Scientist: The target is a bacterial DUF4160 domain-containing protein, and its site spans strands, loops and a helical face.

Target: MKATLRYFSKNRIQGRYVVELSIHEVAESRKYPDGIKYGLICRDLGTGDYVLMDNHHPKGPHVHVNDTEFTYDYVSDDQLIEDFKMLVLKELGLKL

Starting antibody Fv: VH: QVQLVQSGAEVKKPGSSVKVSCKASGGTFSRYAYNWVRQAPGQGLEWMGGISTVLDKANYAQKFQGRVTITADKSTSTAYMELSSLRSEDTAVYYCAREYKETLTPTEGMGVWGQGTTVTVSS VL: QSVLTQPPSASGTPGQRVTISCSGSSSNIRYRSVNWYQQLPGTAPKLLIYDDNKRPSGVPDRFSGSKSGTSASLAISGLQSEDEADYYCAARDSKLPVMVFGGGIKLTVL

Folding the sequences together gives this model.
Amino acid sequence: MKATLRYFSKNRIQGRYVVELSIHEVAESRKYPDGIKYGLICRDLGTGDYVLMDNHHPKGPHVHVNDTEFTYDYVSDDQLIEDFKMLVLKELGLKL
Amino acid sequence: QVQLVQSGAEVKKPGSSVKVSCKASGGTFSRYAYNWVRQAPGQGLEWMGGISTVLDKANYAQKFQGRVTITADKSTSTAYMELSSLRSEDTAVYYCAREYKETLTPTEGMGVWGQGTTVTVSS
Amino acid sequence: QSVLTQPPSASGTPGQRVTISCSGSSSNIRYRSVNWYQQLPGTAPKLLIYDDNKRPSGVPDRFSGSKSGTSASLAISGLQSEDEADYYCAARDSKLPVMVFGGGIKLTVL
């Protein structure tokens, strides 16, 4: 299966937060109906708290805020990143 | 058991606005998304929009973009839908509906419905 | 955006199995989960099926959903008089964050 990188960054912020964003273009399919494969995570190394958004098979699209899980419908890369940043700010207090 | 209780029926003149409330009780308001669906007399269901309480972000059907505003107040566990520039064809029963699953986004499956609010638009 | 198409009516007799169809496209049903709603006369809709074939708590197993390609079906076995209602399919648009309902089908139990 061909996957084309759209966006990748991995940063350590304030010596405390690890943020990794990974977005790939993939063929549209039942597993990836939007033609996108993504994994976004922010982990606070000091507390162990984290925010995760990904759509990887076999689980498919899901969001974690620590032990709380939500579903998520992708619209666009920009909205995905915006929603992730809003969730990280709200839950971890970190403005990205 | 969550219940959604909507505000009462309204009679409105063309060109005015209506704001319908939807109060959730018996559940966790802030982990769910809420939808608004209307049904004109003798017609089918029509999705208007929905709001993520987690993201405080609303999505709208293109037909209503610019006329509808959907908001949520976590402190009162109440969702609102305001429709402006009312016309006679906006006469309908307006339903609020909560998603079945905890979710960041509406549009996944409306598991709990309010009783409906009849809005009549006449001159 | 594509409209989901349902026949306007269907009928069955008590005890029989009836199948209600919903036709969509690649703009919805092919890639998005299908939900089914029941609306009894004078009441709000009720979720019968989500994620193509899953039942919420309290929905009897005589209701079942299936999907093949761009079409979805709701099957009702052991038909009962209280199943007389309107039935709607719904799915998200494949590209836009909007829900689309079918036109609804009136099921009569004879």

Colleague: Numbering runs sequentially along each chain, and residues without a chain label are the target's. These structures and binding effects are computed, so experiments might show something different.

Scientist: Light-chain R92 forms a salt bridge with D73 and hydrogen-bonds to the Y74 backbone. Is light-chain R92I something I'd regret ordering?

Colleague: Probably; predicted binding gets worse. The mutant has no reliable pose, but isoleucine can supply neither polar interaction, which may explain the loss.

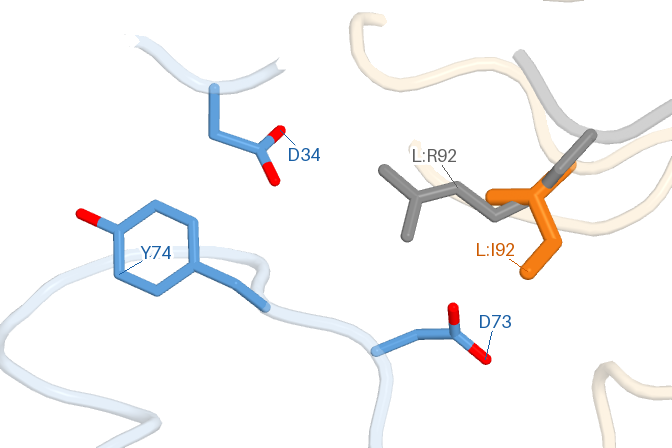
Light-chain R92I near D34, D73 and Y74, with the old side chain gray, the new one orange and target residues blue. Throughout, dashed lines are the polar contacts of just the one model drawn; some don't hold up in repeat predictions, and the text doesn't count them.

Scientist: Heavy-chain V54 rests against F70. Heavy-chain V54Y: good idea or bad idea?

Colleague: Good idea; predicted affinity rises, making this the incumbent. Tyrosine keeps F70, reaches L87, K90 and E91, and hydrogen-bonds to E91, while heavy-chain L104 also gains L87. The larger ring probably helps by bridging strand and helix.

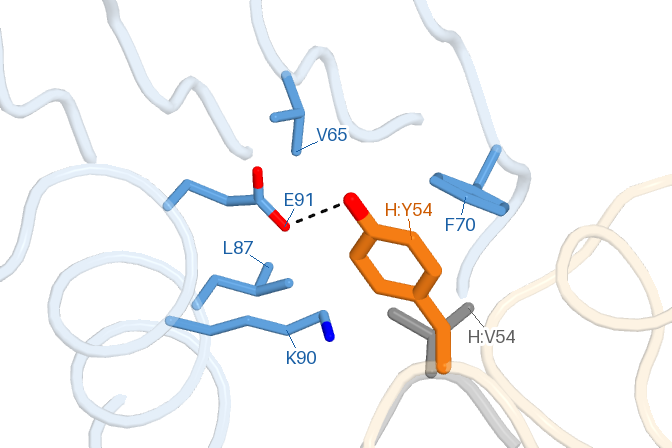
Heavy-chain V54Y near F70, L87, K90 and E91.

Scientist: Heavy-chain K57 bonds to Q79 and pairs with D83; heavy-chain T107 hydrogen-bonds to D73. Can heavy-chain K57H plus T107K be regarded as beneficial?

Colleague: No, the pair is predicted to be highly detrimental. Histidine merely touches Q79, the new lysine grazes T71 and D73, and a backbone bond to T71 disappears. Losing the salt bridge plausibly contributes, though neither substitution is isolated.

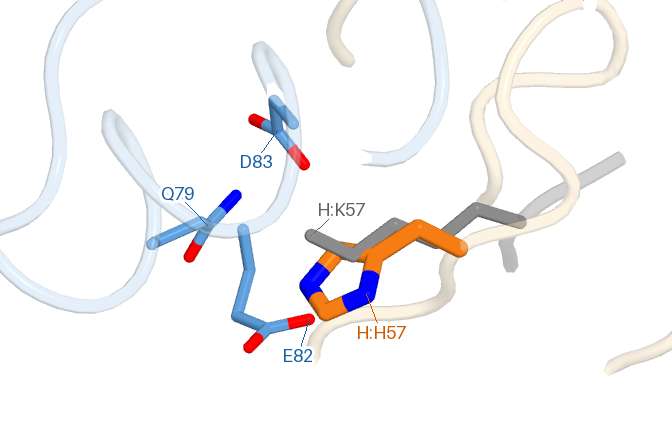
Heavy-chain K57H near Q79, E82 and D83.

Scientist: Heavy-chain L55 lies against D83, M86 and L87, and light-chain P97 against V75. Say we engineer in heavy-chain L55W and light-chain P97T. Gain, loss or no real change?

Colleague: A large predicted loss, without a dependable pose. Tryptophan might crowd the helix, or replacing proline might loosen its loop.

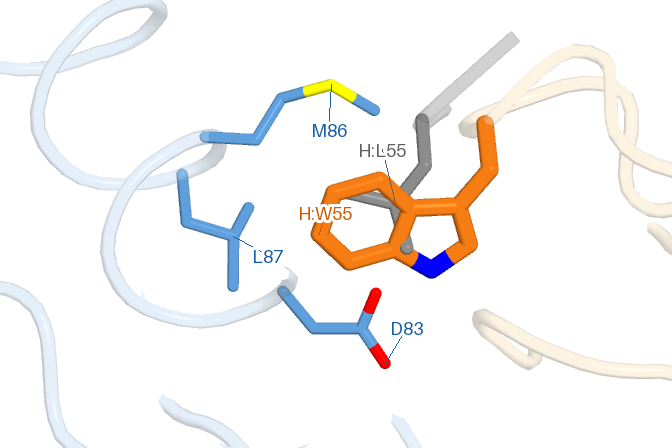
Heavy-chain L55W near D83, M86 and L87.

Scientist: Heavy-chain K101 only brushes T71. Heavy-chain K101Y: keep or toss?

Colleague: Toss; modelled binding worsens sharply, and the mutant's placement is uncertain. That faint contact doesn't explain so large an effect.

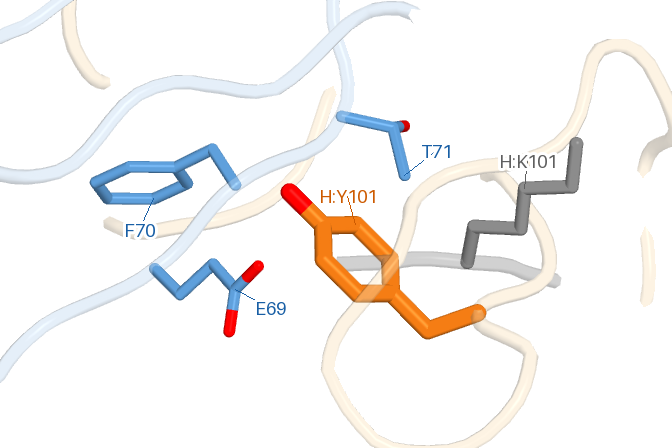
Heavy-chain K101Y, laid onto the earlier design's pose, near E69, F70 and T71.

Scientist: Heavy-chain L55 sits on the helix, and heavy-chain E102 bonds backbone to backbone with T71. What's your best estimate: does heavy-chain L55M with E102G strengthen, weaken or preserve binding?

Colleague: Weakens it greatly, by this prediction. Methionine keeps the helix contacts and adds Y72, but glycine makes no lasting contact, and other heavy-chain contacts with T71, Q79 and E91 go. Glycine may make the loop too flexible, though either substitution could be responsible.

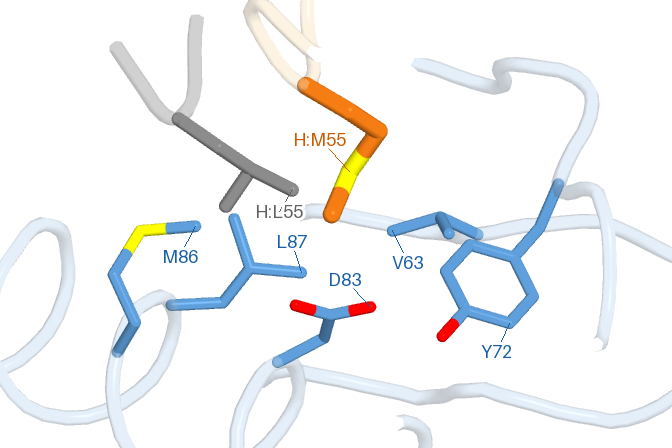
Heavy-chain L55M near Y72, D83, M86 and L87.

Scientist: Heavy-chain R31 touches F70 and hydrogen-bonds to T68. Would I regret ordering heavy-chain R31N?

Colleague: Probably; computed binding gets worse. Asparagine retains F70 but seems too short to reach T68.

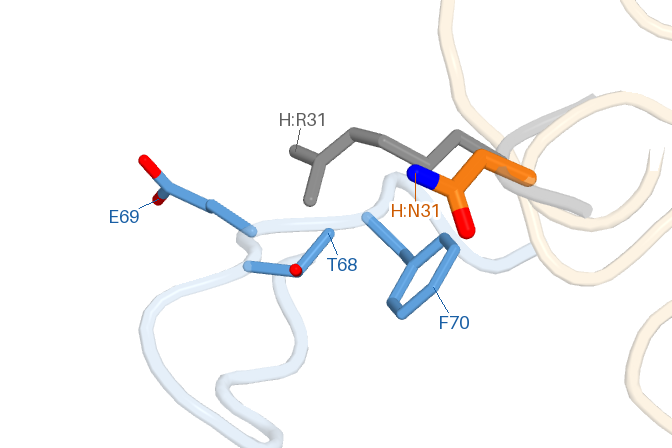
Heavy-chain R31N near T68, E69 and F70.

Scientist: Heavy-chain Y54 spans F70, L87, K90 and E91. Is heavy-chain Y54N a good idea or a bad one?

Colleague: Bad idea; predicted binding drops. Asparagine touches F70 and its backbone bonds to K90, but L87 and E91 are lost. Like valine, it appears too small to cover this patch.

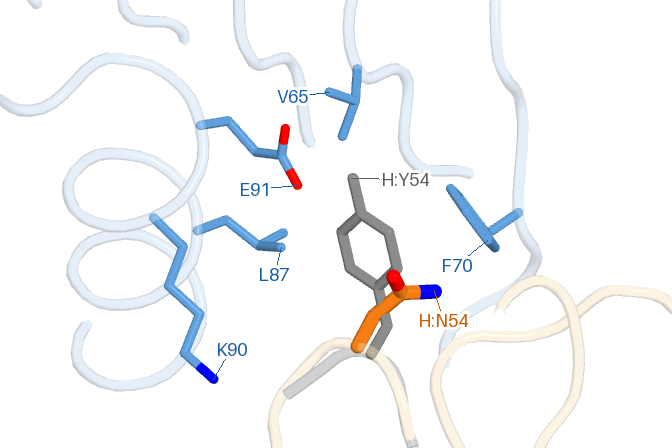
Heavy-chain Y54N near F70, L87, K90 and E91.

Scientist: Heavy-chain T105 touches Y72 and bonds to the D73 backbone; heavy-chain E108 bonds to T71 and touches D73. Can heavy-chain T105K plus E108H be considered beneficial?

Colleague: No, it is strongly detrimental in the prediction, with no trustworthy pose. Adding positive charge near an acid apparently isn't enough; the original hydrogen bonds may matter more.

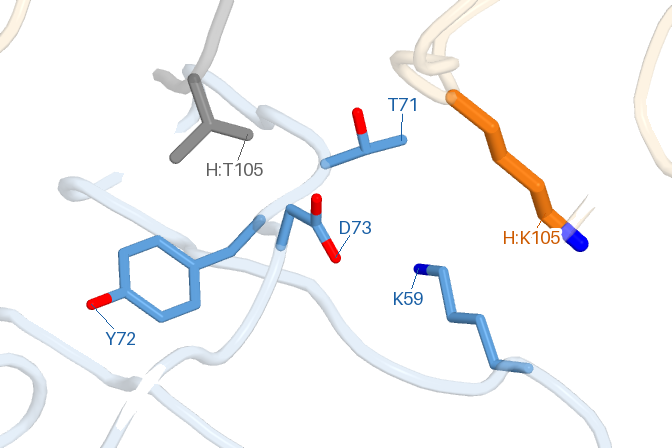
Heavy-chain T105K, laid onto the earlier design's pose, near T71, Y72 and D73.

Scientist: Say we introduce heavy-chain T105P alone, replacing that threonine beside Y72 and D73. Gain, loss or no change?

Colleague: A large computed loss, and the pose is unresolved. Proline removes the hydroxyl that bonds to D73 and may also distort the loop.

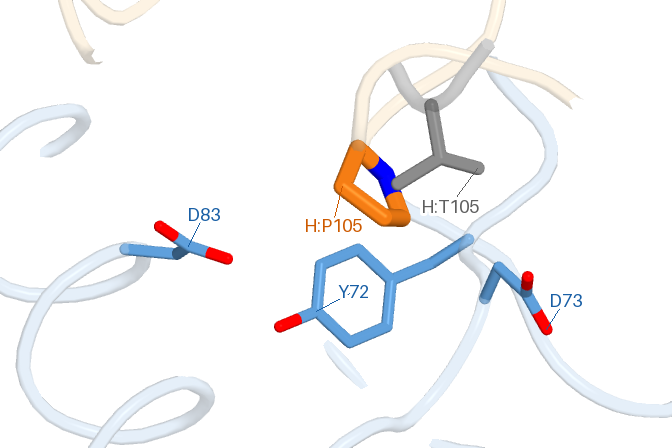
Heavy-chain T105P near Y72, D73 and D83.

Scientist: Light-chain Y31 scarcely reaches E28 and P33. Keep or toss light-chain Y31R?

Colleague: Keep; predicted binding improves, and this becomes the incumbent. Arginine lies against E28 and forms a salt bridge, which probably outweighs losing the bond from heavy-chain T107 to D73.

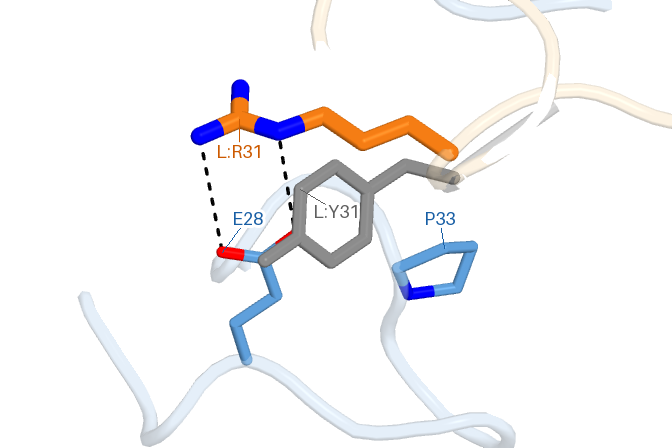
Light-chain Y31R near E28 and P33.

Scientist: Heavy-chain E102 has its backbone bond to T71, while light-chain D93 has no stable contact. Would you estimate that heavy-chain E102Q with light-chain D93E strengthens, weakens or preserves binding?

Colleague: Strengthens, by this prediction, so both join the incumbent. Glutamine keeps the T71 bond, touches F70 and hydrogen-bonds to the E69 backbone; light-chain E93 still makes no lasting contact. A neutral amide that donates hydrogen bonds may suit this acidic strand, but the two effects aren't separated.

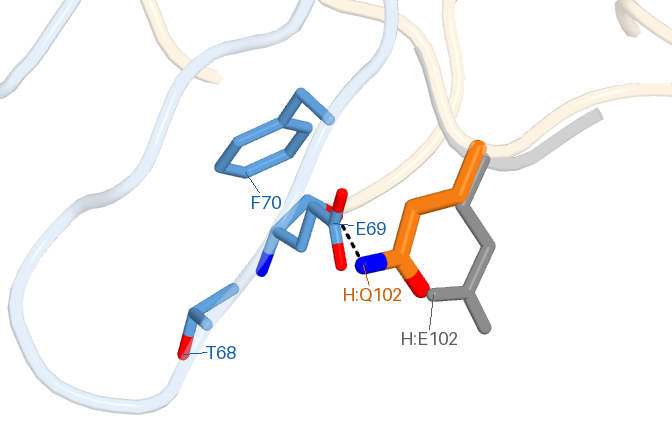
Heavy-chain E102Q near T68, E69 and F70.

Scientist: Heavy-chain L55 still contacts D83, M86 and L87. Is heavy-chain L55V an order I'd regret?

Colleague: Probably; binding is expected to worsen. Valine holds M86 and L87 but loses D83, suggesting that leucine's extra reach matters.

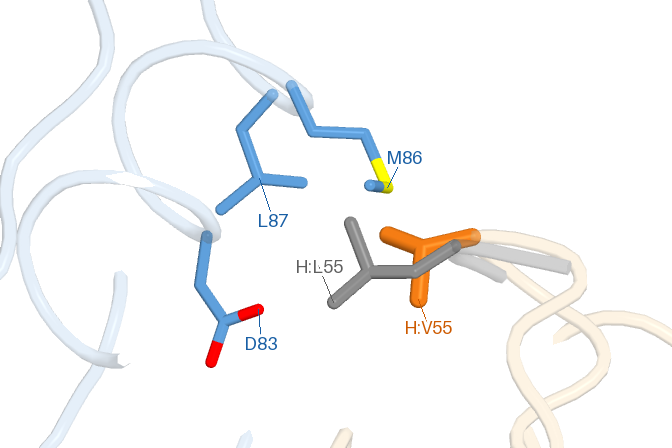
Heavy-chain L55V near D83, M86 and L87.

Scientist: Heavy-chain Q102 engages E69, F70 and T71. Heavy-chain Q102G: good idea or bad?

Colleague: Bad idea; modelled binding drops. Glycine retains only the backbone bond to T71, so the glutamine side chain likely contributes in its own right.

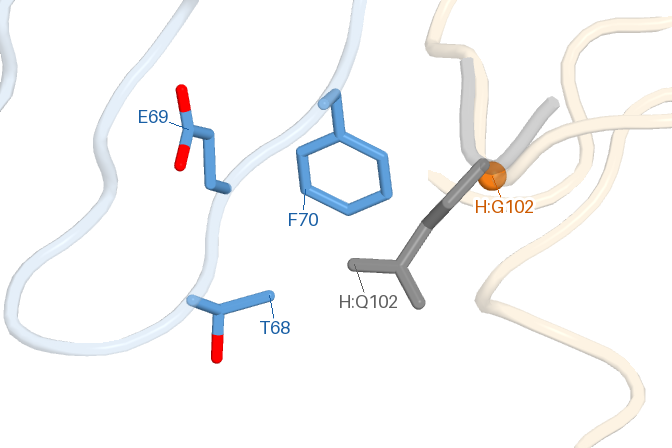
Heavy-chain Q102G near T68, E69 and F70.

Scientist: Light-chain R32 forms salt bridges with D34 and D73. Can light-chain R32H be regarded as beneficial?

Colleague: No, it is predicted to be detrimental. Histidine just skims D34, and light-chain R30 loses its salt bridge with E28. Shorter and mostly neutral, histidine probably cannot link the two aspartates.

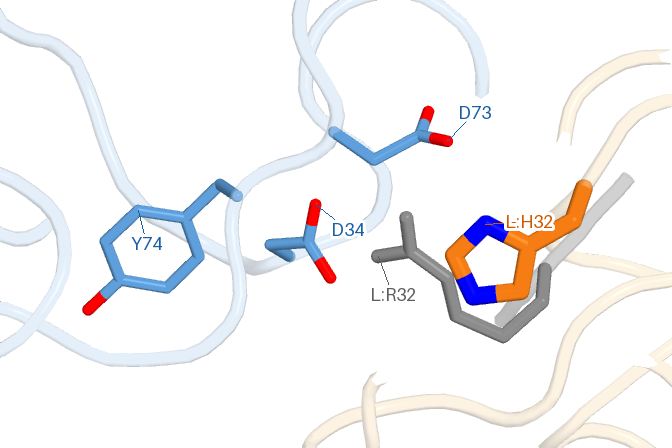
Light-chain R32H near D34, D73 and Y74.

Scientist: Heavy-chain Q102 and T105 together contact E69 through D73. Say we engineer in heavy-chain Q102P and T105R. Gain, loss or no real change?

Colleague: A predicted loss. Arginine keeps threonine's contacts and adds V75, a hydrogen bond to Y72 and a salt bridge with D83. Proline holds T71 but gives up E69 and F70, and heavy-chain E108 lets go of T71 and D73. Those losses may outweigh the gains, though neither substitution can be blamed alone.

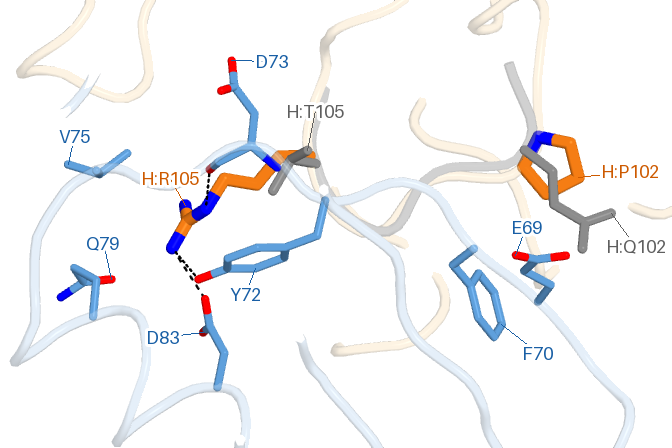
Heavy-chain T105R and Q102P near E69, F70, Y72, D73 and D83.

Scientist: Which design comes out best?

Colleague: The one carrying heavy-chain V54Y and E102Q with light-chain Y31R and D93E. Its interface is confidently modelled, and its predicted binding is far better than at the start.

Final design: VH: QVQLVQSGAEVKKPGSSVKVSCKASGGTFSRYAYNWVRQAPGQGLEWMGGISTYLDKANYAQKFQGRVTITADKSTSTAYMELSSLRSEDTAVYYCAREYKQTLTPTEGMGVWGQGTTVTVSS VL: QSVLTQPPSASGTPGQRVTISCSGSSSNIRRRSVNWYQQLPGTAPKLLIYDDNKRPSGVPDRFSGSKSGTSASLAISGLQSEDEADYYCAARESKLPVMVFGGGIKLTVL

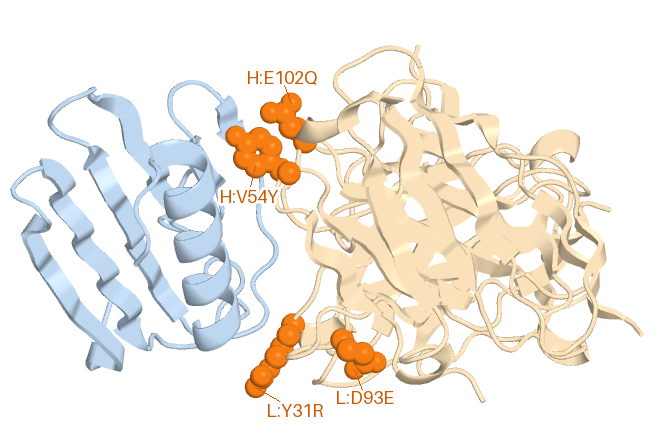
The final complex, with the target pale blue, the binder pale orange and side chains that differ from the start as orange spheres.

Scientist: So what does this target want from a binder?

Colleague: The predictions favor a heavy-chain loop running along E69 to D73, with an amide at heavy-chain 102 and threonine at heavy-chain 105. Heavy-chain T103 and L104 also grip this stretch, though neither is varied. On the helix, they favor tyrosine at heavy-chain 54, leucine at heavy-chain 55 and probably lysine at heavy-chain 57. Arginine suits heavy-chain 31, reaching T68, and light-chain 31, 32 and 92, facing the acids E28, D34 and D73.

They disfavor shortening those side chains, removing salt bridges, and putting tyrosine at heavy-chain 101, glycine at heavy-chain 102 or proline at heavy-chain 105. Extra positive charge looks useful where it reaches an acid while leaving the central loop's main hydrogen bonds intact.